# A nanobody on the surface of an aminopeptidase

The surface this nanobody covers is a patch of strands bearing several tyrosines, bordered by a short helix and charged loops. It belongs to the target, an aminopeptidase from the Bacteroidota/Chlorobiota group. All structures and binding effects here are computed, not measured.

Target sequence: MGSVPENFTYKGKTYTPKTFAASLGIDPGDYISFTSYTHHPFYSSFVLEIPDNWSNGSFINVPIEDLVAIAENAVENGYSVAWDGDVSEKTFSARKGIAVLPANDRGEEVWEKPGEEVSATQELRQQTFESFSTTDDHLMHITGVAKDQNGTHYFYIKNSWGEISPYDGYLYMSEPYFRLKTVSIMVHKDAVPENVKKKLGWNL

Starting nanobody: QVQLQESGGGLVQAGGSLRLSCVASGRPVSEMNNVWFRQAPGKERKFVAAILGERTYYAESVKGRFTISRDNAKNTVHLQMNSLKPEDTAVYYCHSKDTETGEHYWGKGTQVTVSS

Structure prediction before any mutation:
Amino acid sequence: MGSVPENFTYKGKTYTPKTFAASLGIDPGDYISFTSYTHHPFYSSFVLEIPDNWSNGSFINVPIEDLVAIAENAVENGYSVAWDGDVSEKTFSARKGIAVLPANDRGEEVWEKPGEEVSATQELRQQTFESFSTTDDHLMHITGVAKDQNGTHYFYIKNSWGEISPYDGYLYMSEPYFRLKTVSIMVHKDAVPENVKKKLGWNL
Amino acid sequence: QVQLQESGGGLVQAGGSLRLSCVASGRPVSEMNNVWFRQAPGKERKFVAAILGERTYYAESVKGRFTISRDNAKNTVHLQMNSLKPEDTAVYYCHSKDTETGEHYWGKGTQVTVSS
Repeated sequence: MGSVPENFTYKGKTYTPKTFAASLGIDPGDYISFTSYTHHPFYSSFVLEIPDNWSNGSFINVPIEDLVAIAENAVENGYSVAWDGDVSEKTFSARKGIAVLPANDRGEEVWEKPGEEVSATQELRQQTFESFSTTDDHLMHITGVAKDQNGTHYFYIKNSWGEISPYDGYLYMSEPYFRLKTVSIMVHKDAVPENVKKKLGWNL
Repeated sequence: QVQLQESGGGLVQAGGSLRLSCVASGRPVSEMNNVWFRQAPGKERKFVAAILGERTYYAESVKGRFTISRDNAKNTVHLQMNSLKPEDTAVYYCHSKDTETGEHYWGKGTQVTVSS
């Protein structure tokens, strides 16, 4: 059993997340997709091996630290980030408004208080992808960054849930959750940090 | 039916302080996610601070200057705003989302104006 592709209806048309972005007048040529996996060279393009890549689009591969930095730079400079990732963790809850990766099972306390989270390394990220513990199943928009009382970094996420969503709400996705469960992001080309552009050879 | 009423806005000099309050009726604030948003003229509504259970979140632009808190006995959420800057000028909106039902509620907003 694979994940069900997410579709939704808006103003009488059915969309995937990708076609919805195009319908809003967003020029796809100005947008770049990034991912972070070690089975391809970093700072190179490849066709990502996921079911939702129907058009065989290319993704630029970067280390996980750069993926985080791209997302943070984008929102801090007024760009949103299209996030494609896995929301299957039991500690992902749109209703509670929180997505976190506790290091230990904390039951319902996880919603009430921050706590220790998994060390989401590049290596762990790769393992969960290769074992199919991480799959892409949702598109959401990162529209901001936040910090909790312990200084842990979070992405402020607007979620999207199919044809009818009663949610005009947002959720807080911890940086460990982002690091582990993000399959890819898409940003405006101008939102990419200068040091990443240099590594990609864009300024030369 | 949940109703939210903001108060505490006004005109203040740069460097000053204001304390916003959002009184809820119909549901306990302890059973909701409580968020302050702000909207400057001609701009989109932006997240400022949130309290979810004992978790607090702040936008980077206000971290260290603003403090969100909750008074369960008075069913009220507060936003203490210190070291105010002209950039903080906006209508501030209280928002609550019931964590059991998913229902969300908005206040009508309170104006904060920071003069230089």

Numbering runs sequentially along each chain, without an antibody scheme. Each design modifies the current lead, the best design so far, in the nanobody's binding loops (CDRs). Substituted positions are always the binder's.

## CDR2 and the target's helix

Q: This design combines R to K at position 55 in CDR2 with H to Y at position 95 in CDR3. R55 rests against target I98, E112, K113 and P114, and hydrogen-bonds to Y154 and the backbones of V110, E112 and K113. H95 grazes target D168. Does the binder attach better?

A: No, it is predicted to attach far less well. No reliable bound structure emerges, and neither substitution can be blamed individually.

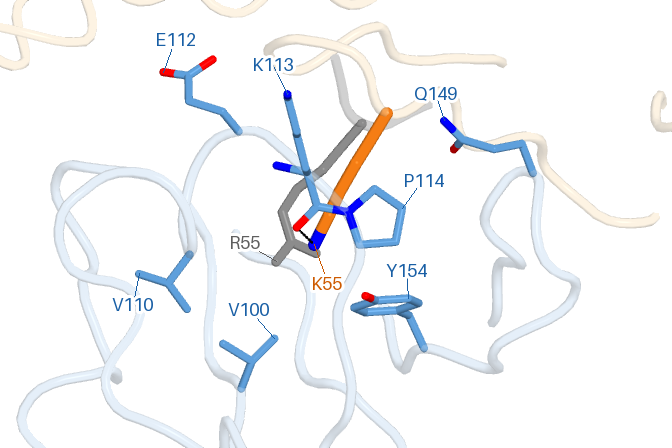
R to K at position 55, with the old side chain gray, the new one orange and target residues, including V110, K113 and Y154, blue. Throughout, dashed lines are the polar contacts of just the one model drawn; some don't hold up in repeat predictions, and the text doesn't count them.

Q: Is binding impaired by R to F at position 55 alone, replacing that same arginine beside the target's helix?

A: Yes, predicted binding is severely impaired, again without a dependable structure. Phenylalanine cannot make arginine's side-chain hydrogen bonds, which may matter in this starting sequence.

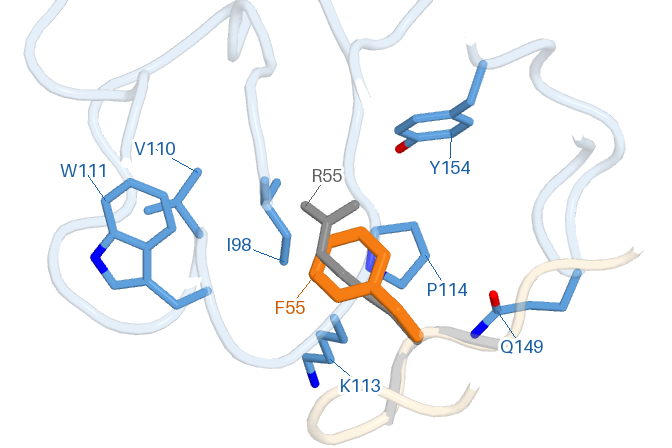
R to F at position 55, near target I98, W111 and P114.

Q: Binder T56 hydrogen-bonds to target Q149 through its backbone. Will T to Q at position 56 make binding worse?

A: No, predicted binding is better, and this becomes the current lead. Q56 keeps the backbone bonds and also lies against Q149, although binder Y57 loses contact with target A146. The longer polar side chain probably supplies useful reach.

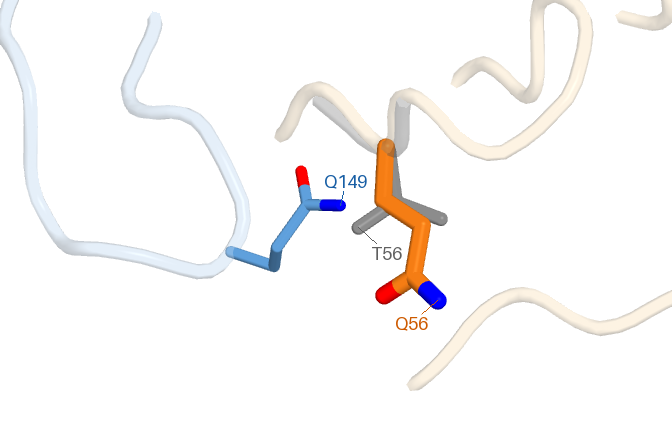
T to Q at position 56, beside target Q149.

Q: Binder G53, in CDR2, only brushes target E112. How does G to R at position 53 rank against the current lead?

A: Level in predicted binding, so it is set aside. R53 contacts target W111 and forms a salt bridge with E112. That gain may be offset by its proximity to the target's positive K96, and by binder R55 losing its packing against E112.

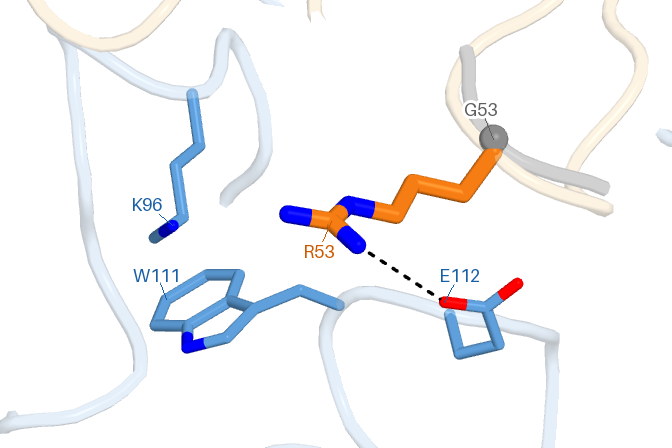
G to R at position 53, with target K96, W111 and E112.

## CDR2 and CDR3 across the strands and loops

Q: Binder A50, in CDR2, sits against target Y172, while H104, in CDR3, skims target D168 and Y170. Is the target bound less tightly after A to R at position 50 and H to Y at position 104?

A: Yes, far less tightly in the prediction. R50 adds hydrogen bonds to the target backbone at K96 and G97, and Y104 leans on D168. However, binder L52 loses contact with target G97 and Y172, and binder R55 with I98. The bulky arginine may crowd its neighbours, though the two substitutions cannot be separated.

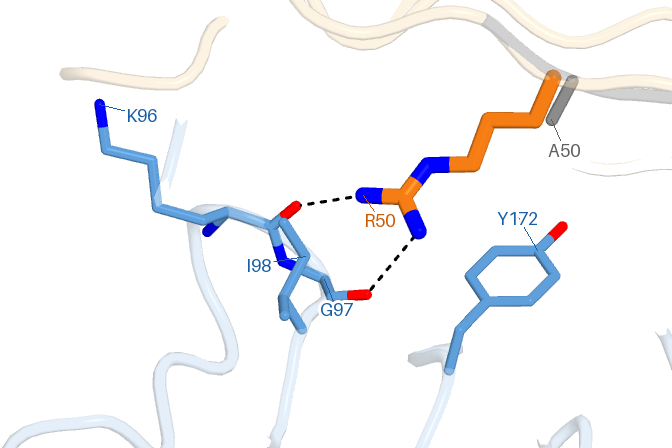
A to R at position 50, with target K96, G97 and Y172.

Q: Binder E100, in CDR3, makes only marginal contact with target R95. Is E to V at position 100 a downgrade?

A: No, it is a lateral move in computed binding and is not kept. V100 hydrogen-bonds to R95 through its backbone, which requires no particular side chain.

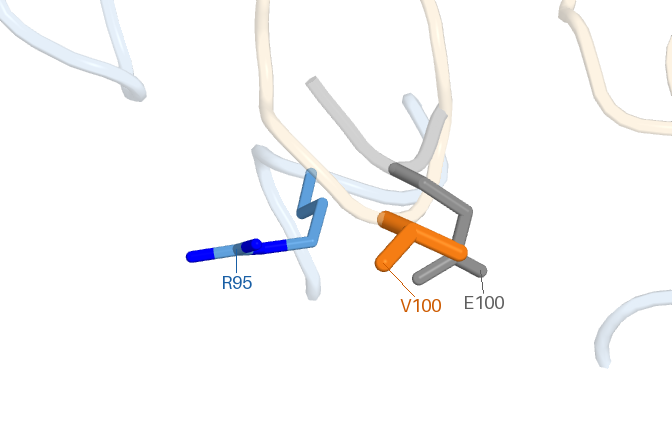
E to V at position 100, beside target R95.

Q: Binder R55 still hydrogen-bonds to target V110, E112, K113 and Y154. Does the binder attach better with R to N at position 55?

A: No, it is expected to attach less well. N55 keeps the backbone bond to target E112, touches K113 and bonds to the W111 backbone, but loses the other three hydrogen bonds. Asparagine is probably too short to span this site.

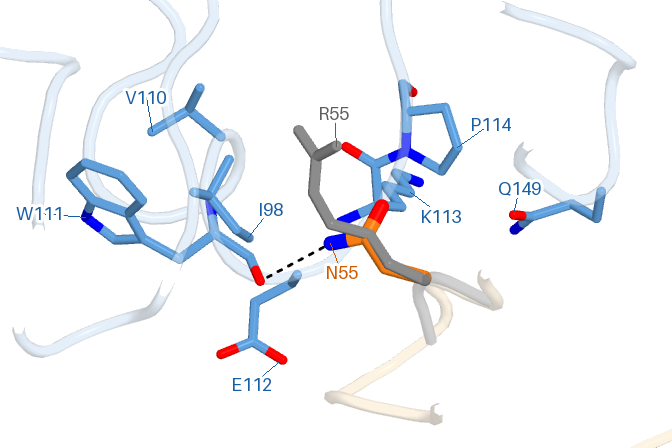
R to N at position 55, near target W111, E112 and K113.

Q: Binder Y57, in CDR2, nestles against target D148, Y154 and Y172. Is binding impaired by Y to F at position 57?

A: Not at all. Predicted binding is greatly enhanced, and F57 joins Q56 in the current lead. The ring keeps those partners and adds target I98, while binder R55 stops packing against E112. Removing the hydroxyl plausibly lets the ring settle into a largely hydrophobic spot without burying a polar group.

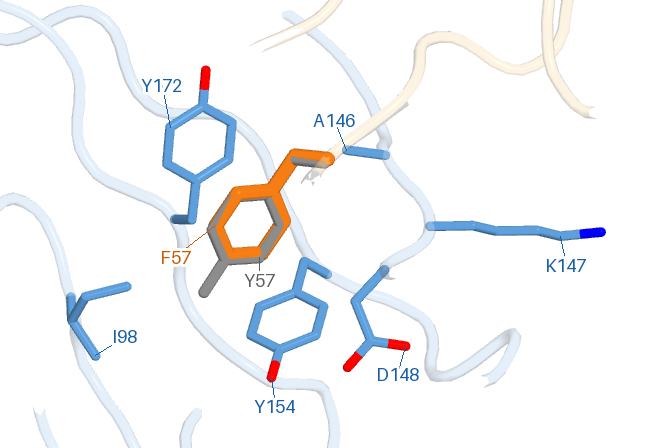
Y to F at position 57, among target I98, D148, Y154 and Y172.

Q: Binder Y58, in CDR2, pairs backbone to backbone with target K147, and K97, in CDR3, hydrogen-bonds to the target backbone at A94 and D168. Will Y to V at position 58 with K to L at position 97 bind worse?

A: Yes, modelled binding is worse. V58 keeps the backbone bond, but L97, lacking lysine's amino group, finds no lasting partner. Either substitution could be responsible.

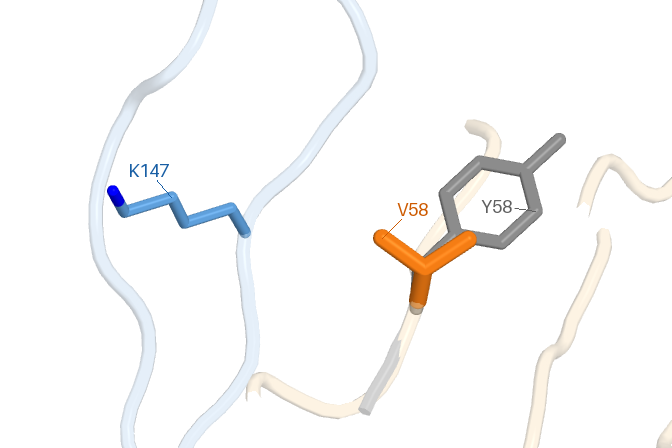
Y to V at position 58, beside target K147.

Q: How does Y to F at position 58 alone, at that same backbone contact with target K147, rank against the current lead?

A: Level in predicted binding, so Y58 stays. The backbone bond persists, and the hydroxyl appears dispensable.

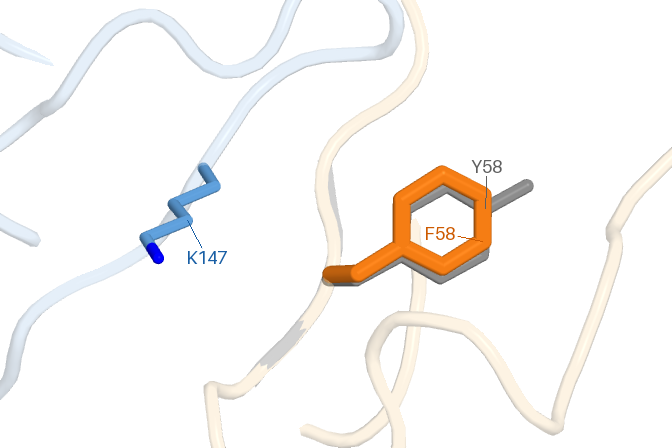
Y to F at position 58, beside target K147.

Q: Is the target bound less tightly after Y to S at position 58, again opposite its K147?

A: Yes, less tightly by computation. The backbone bond survives, but binder R55 trades its backbone pairing with target E112 for a bond to W111, and binder Q56 no longer packs against Q149. An aromatic ring at 58 may help hold CDR2 in shape.

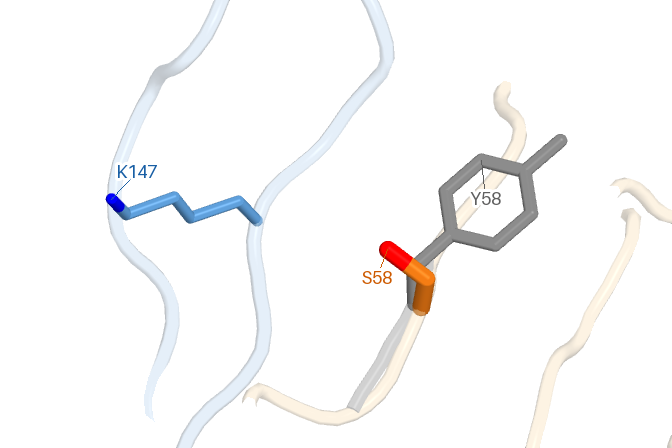
Y to S at position 58, beside target K147.

## The helix and its neighbouring loops

Q: Binder R55 lies against target I98, K113 and P114 with its hydrogen bonds in place, while T99, in CDR3, grazes target R95 and K96. Is R to F at position 55 with T to M at position 99 a downgrade?

A: No, the prediction is a lateral move, and the current lead stays. F55 spreads over target I98 and W111 through P114, and the M99 backbone bonds to R95. Packing may replace hydrogen bonding here. F55 fared much worse in the starting sequence, and the difference could come from Q56, F57, M99 or a combination.

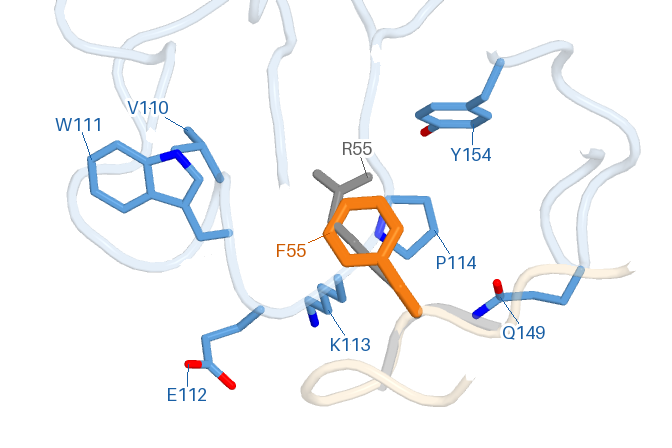
R to F at position 55, near target W111, E112, K113 and P114.

Q: Binder G53 still hardly reaches target E112. Does the binder attach better with G to N at position 53?

A: No, it is predicted to attach about as before, and glycine stays. N53 touches E112 and hydrogen-bonds to the target's W111 backbone, perhaps only repaying the cost of taking its amide out of water.

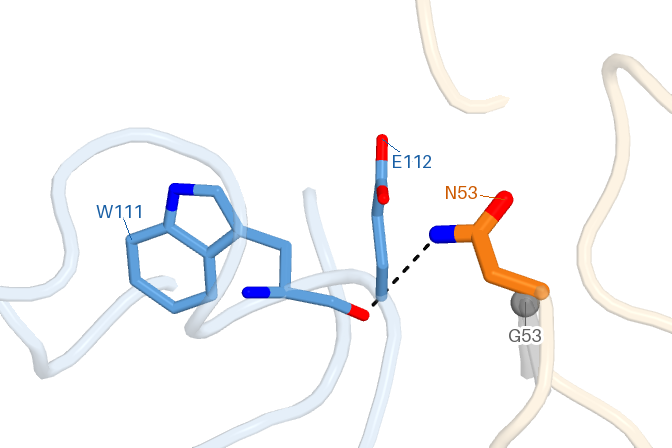
G to N at position 53, with target W111 and E112.

Q: Binder Q56 meets target Q149 through both packing and backbone bonds. Is binding impaired by Q to L at position 56?

A: Yes, computed binding is impaired. L56 keeps the bonds but loses the packing, and binder R55 loses its backbone pairing with target E112, despite gains elsewhere. Glutamine seems to fit against Q149 better than leucine or threonine does.

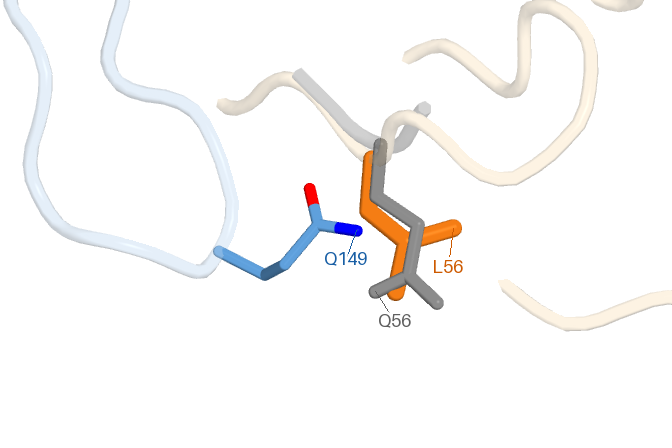
Q to L at position 56, beside target Q149.

Q: Binder G53 brushes target E112, and K97 bonds to the backbones of target A94 and D168. Will G to R at position 53 with K to R at position 97 bind worse?

A: No, predicted binding is better, and both substitutions enter the current lead. R53 again contacts target W111 and forms its salt bridge with E112. R97 switches to the backbone of target R95, which also gains a salt bridge with binder E100. R53 alone was neutral in an earlier lead, hinting at a role for R97 or the pairing, but R97 is never tested alone.

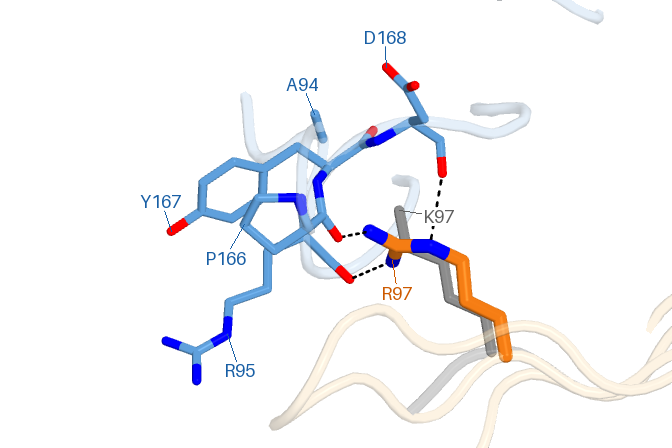
K to R at position 97, near target A94, R95 and D168.

Q: Binder R55 hydrogen-bonds to target V110, E112, K113 and Y154, and Y58 to target K147. How does R to Q at position 55 with Y to V at position 58 rank?

A: Below the current lead in predicted binding. Q55 still touches target K113 and P114 but hydrogen-bonds only to V110. V58 retains its backbone bond, while binder Q56 loses its packing against Q149. Both the shorter side chain and the missing ring may contribute.

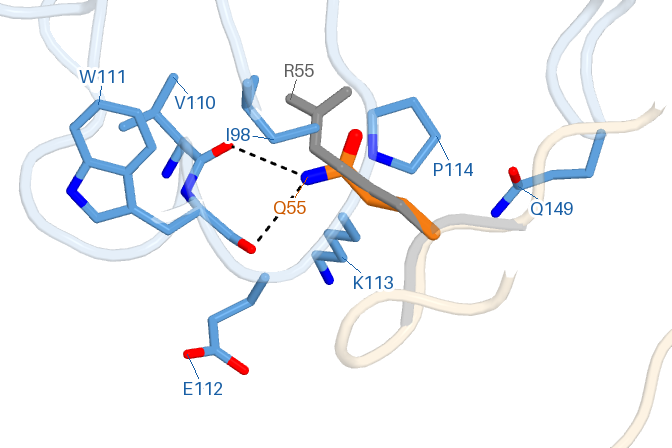
R to Q at position 55, near target V110, K113 and P114.

## The whole interface

The best design carries R53, Q56, F57 and R97, and is predicted to bind far better than the start, with a confidently modelled interface.

Final sequence: QVQLQESGGGLVQAGGSLRLSCVASGRPVSEMNNVWFRQAPGKERKFVAAILRERQFYAESVKGRFTISRDNAKNTVHLQMNSLKPEDTAVYYCHSRDTETGEHYWGKGTQVTVSS

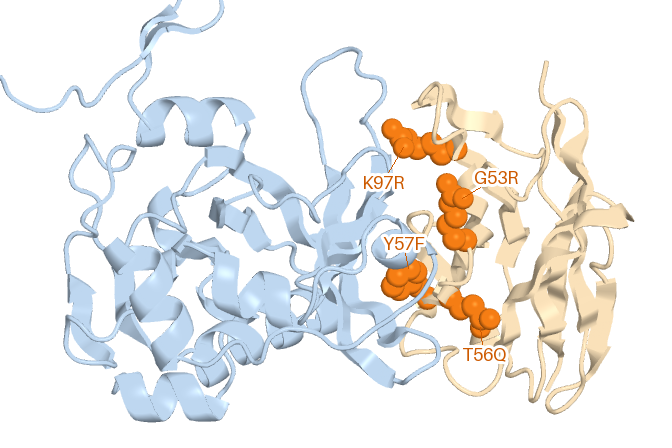
The final complex, with the target pale blue, the binder pale orange and side chains that differ from the start as orange spheres.

The predictions favor an interface carried largely by CDR2. They prefer phenylalanine at 57 against target I98, Y154 and Y172, glutamine at 56 against Q149, and an aromatic ring at 58. Arginine is the most dependable choice at 55, with phenylalanine tolerated in only one setting. Arginines at 53 and 97 are favored as a pair, reaching target E112 and R95. Binder F37, F47, A50 and L52 cover the target's tyrosines.

The predictions discourage asparagine at 55, leucine at 56 and serine at 58. Lysine or glutamine at 55, valine at 58, arginine at 50 and leucine at 97 are also suspect, though seen only in double substitutions. Extra contacts alone do not ensure better predicted binding, especially when they disturb those CDR2 already makes.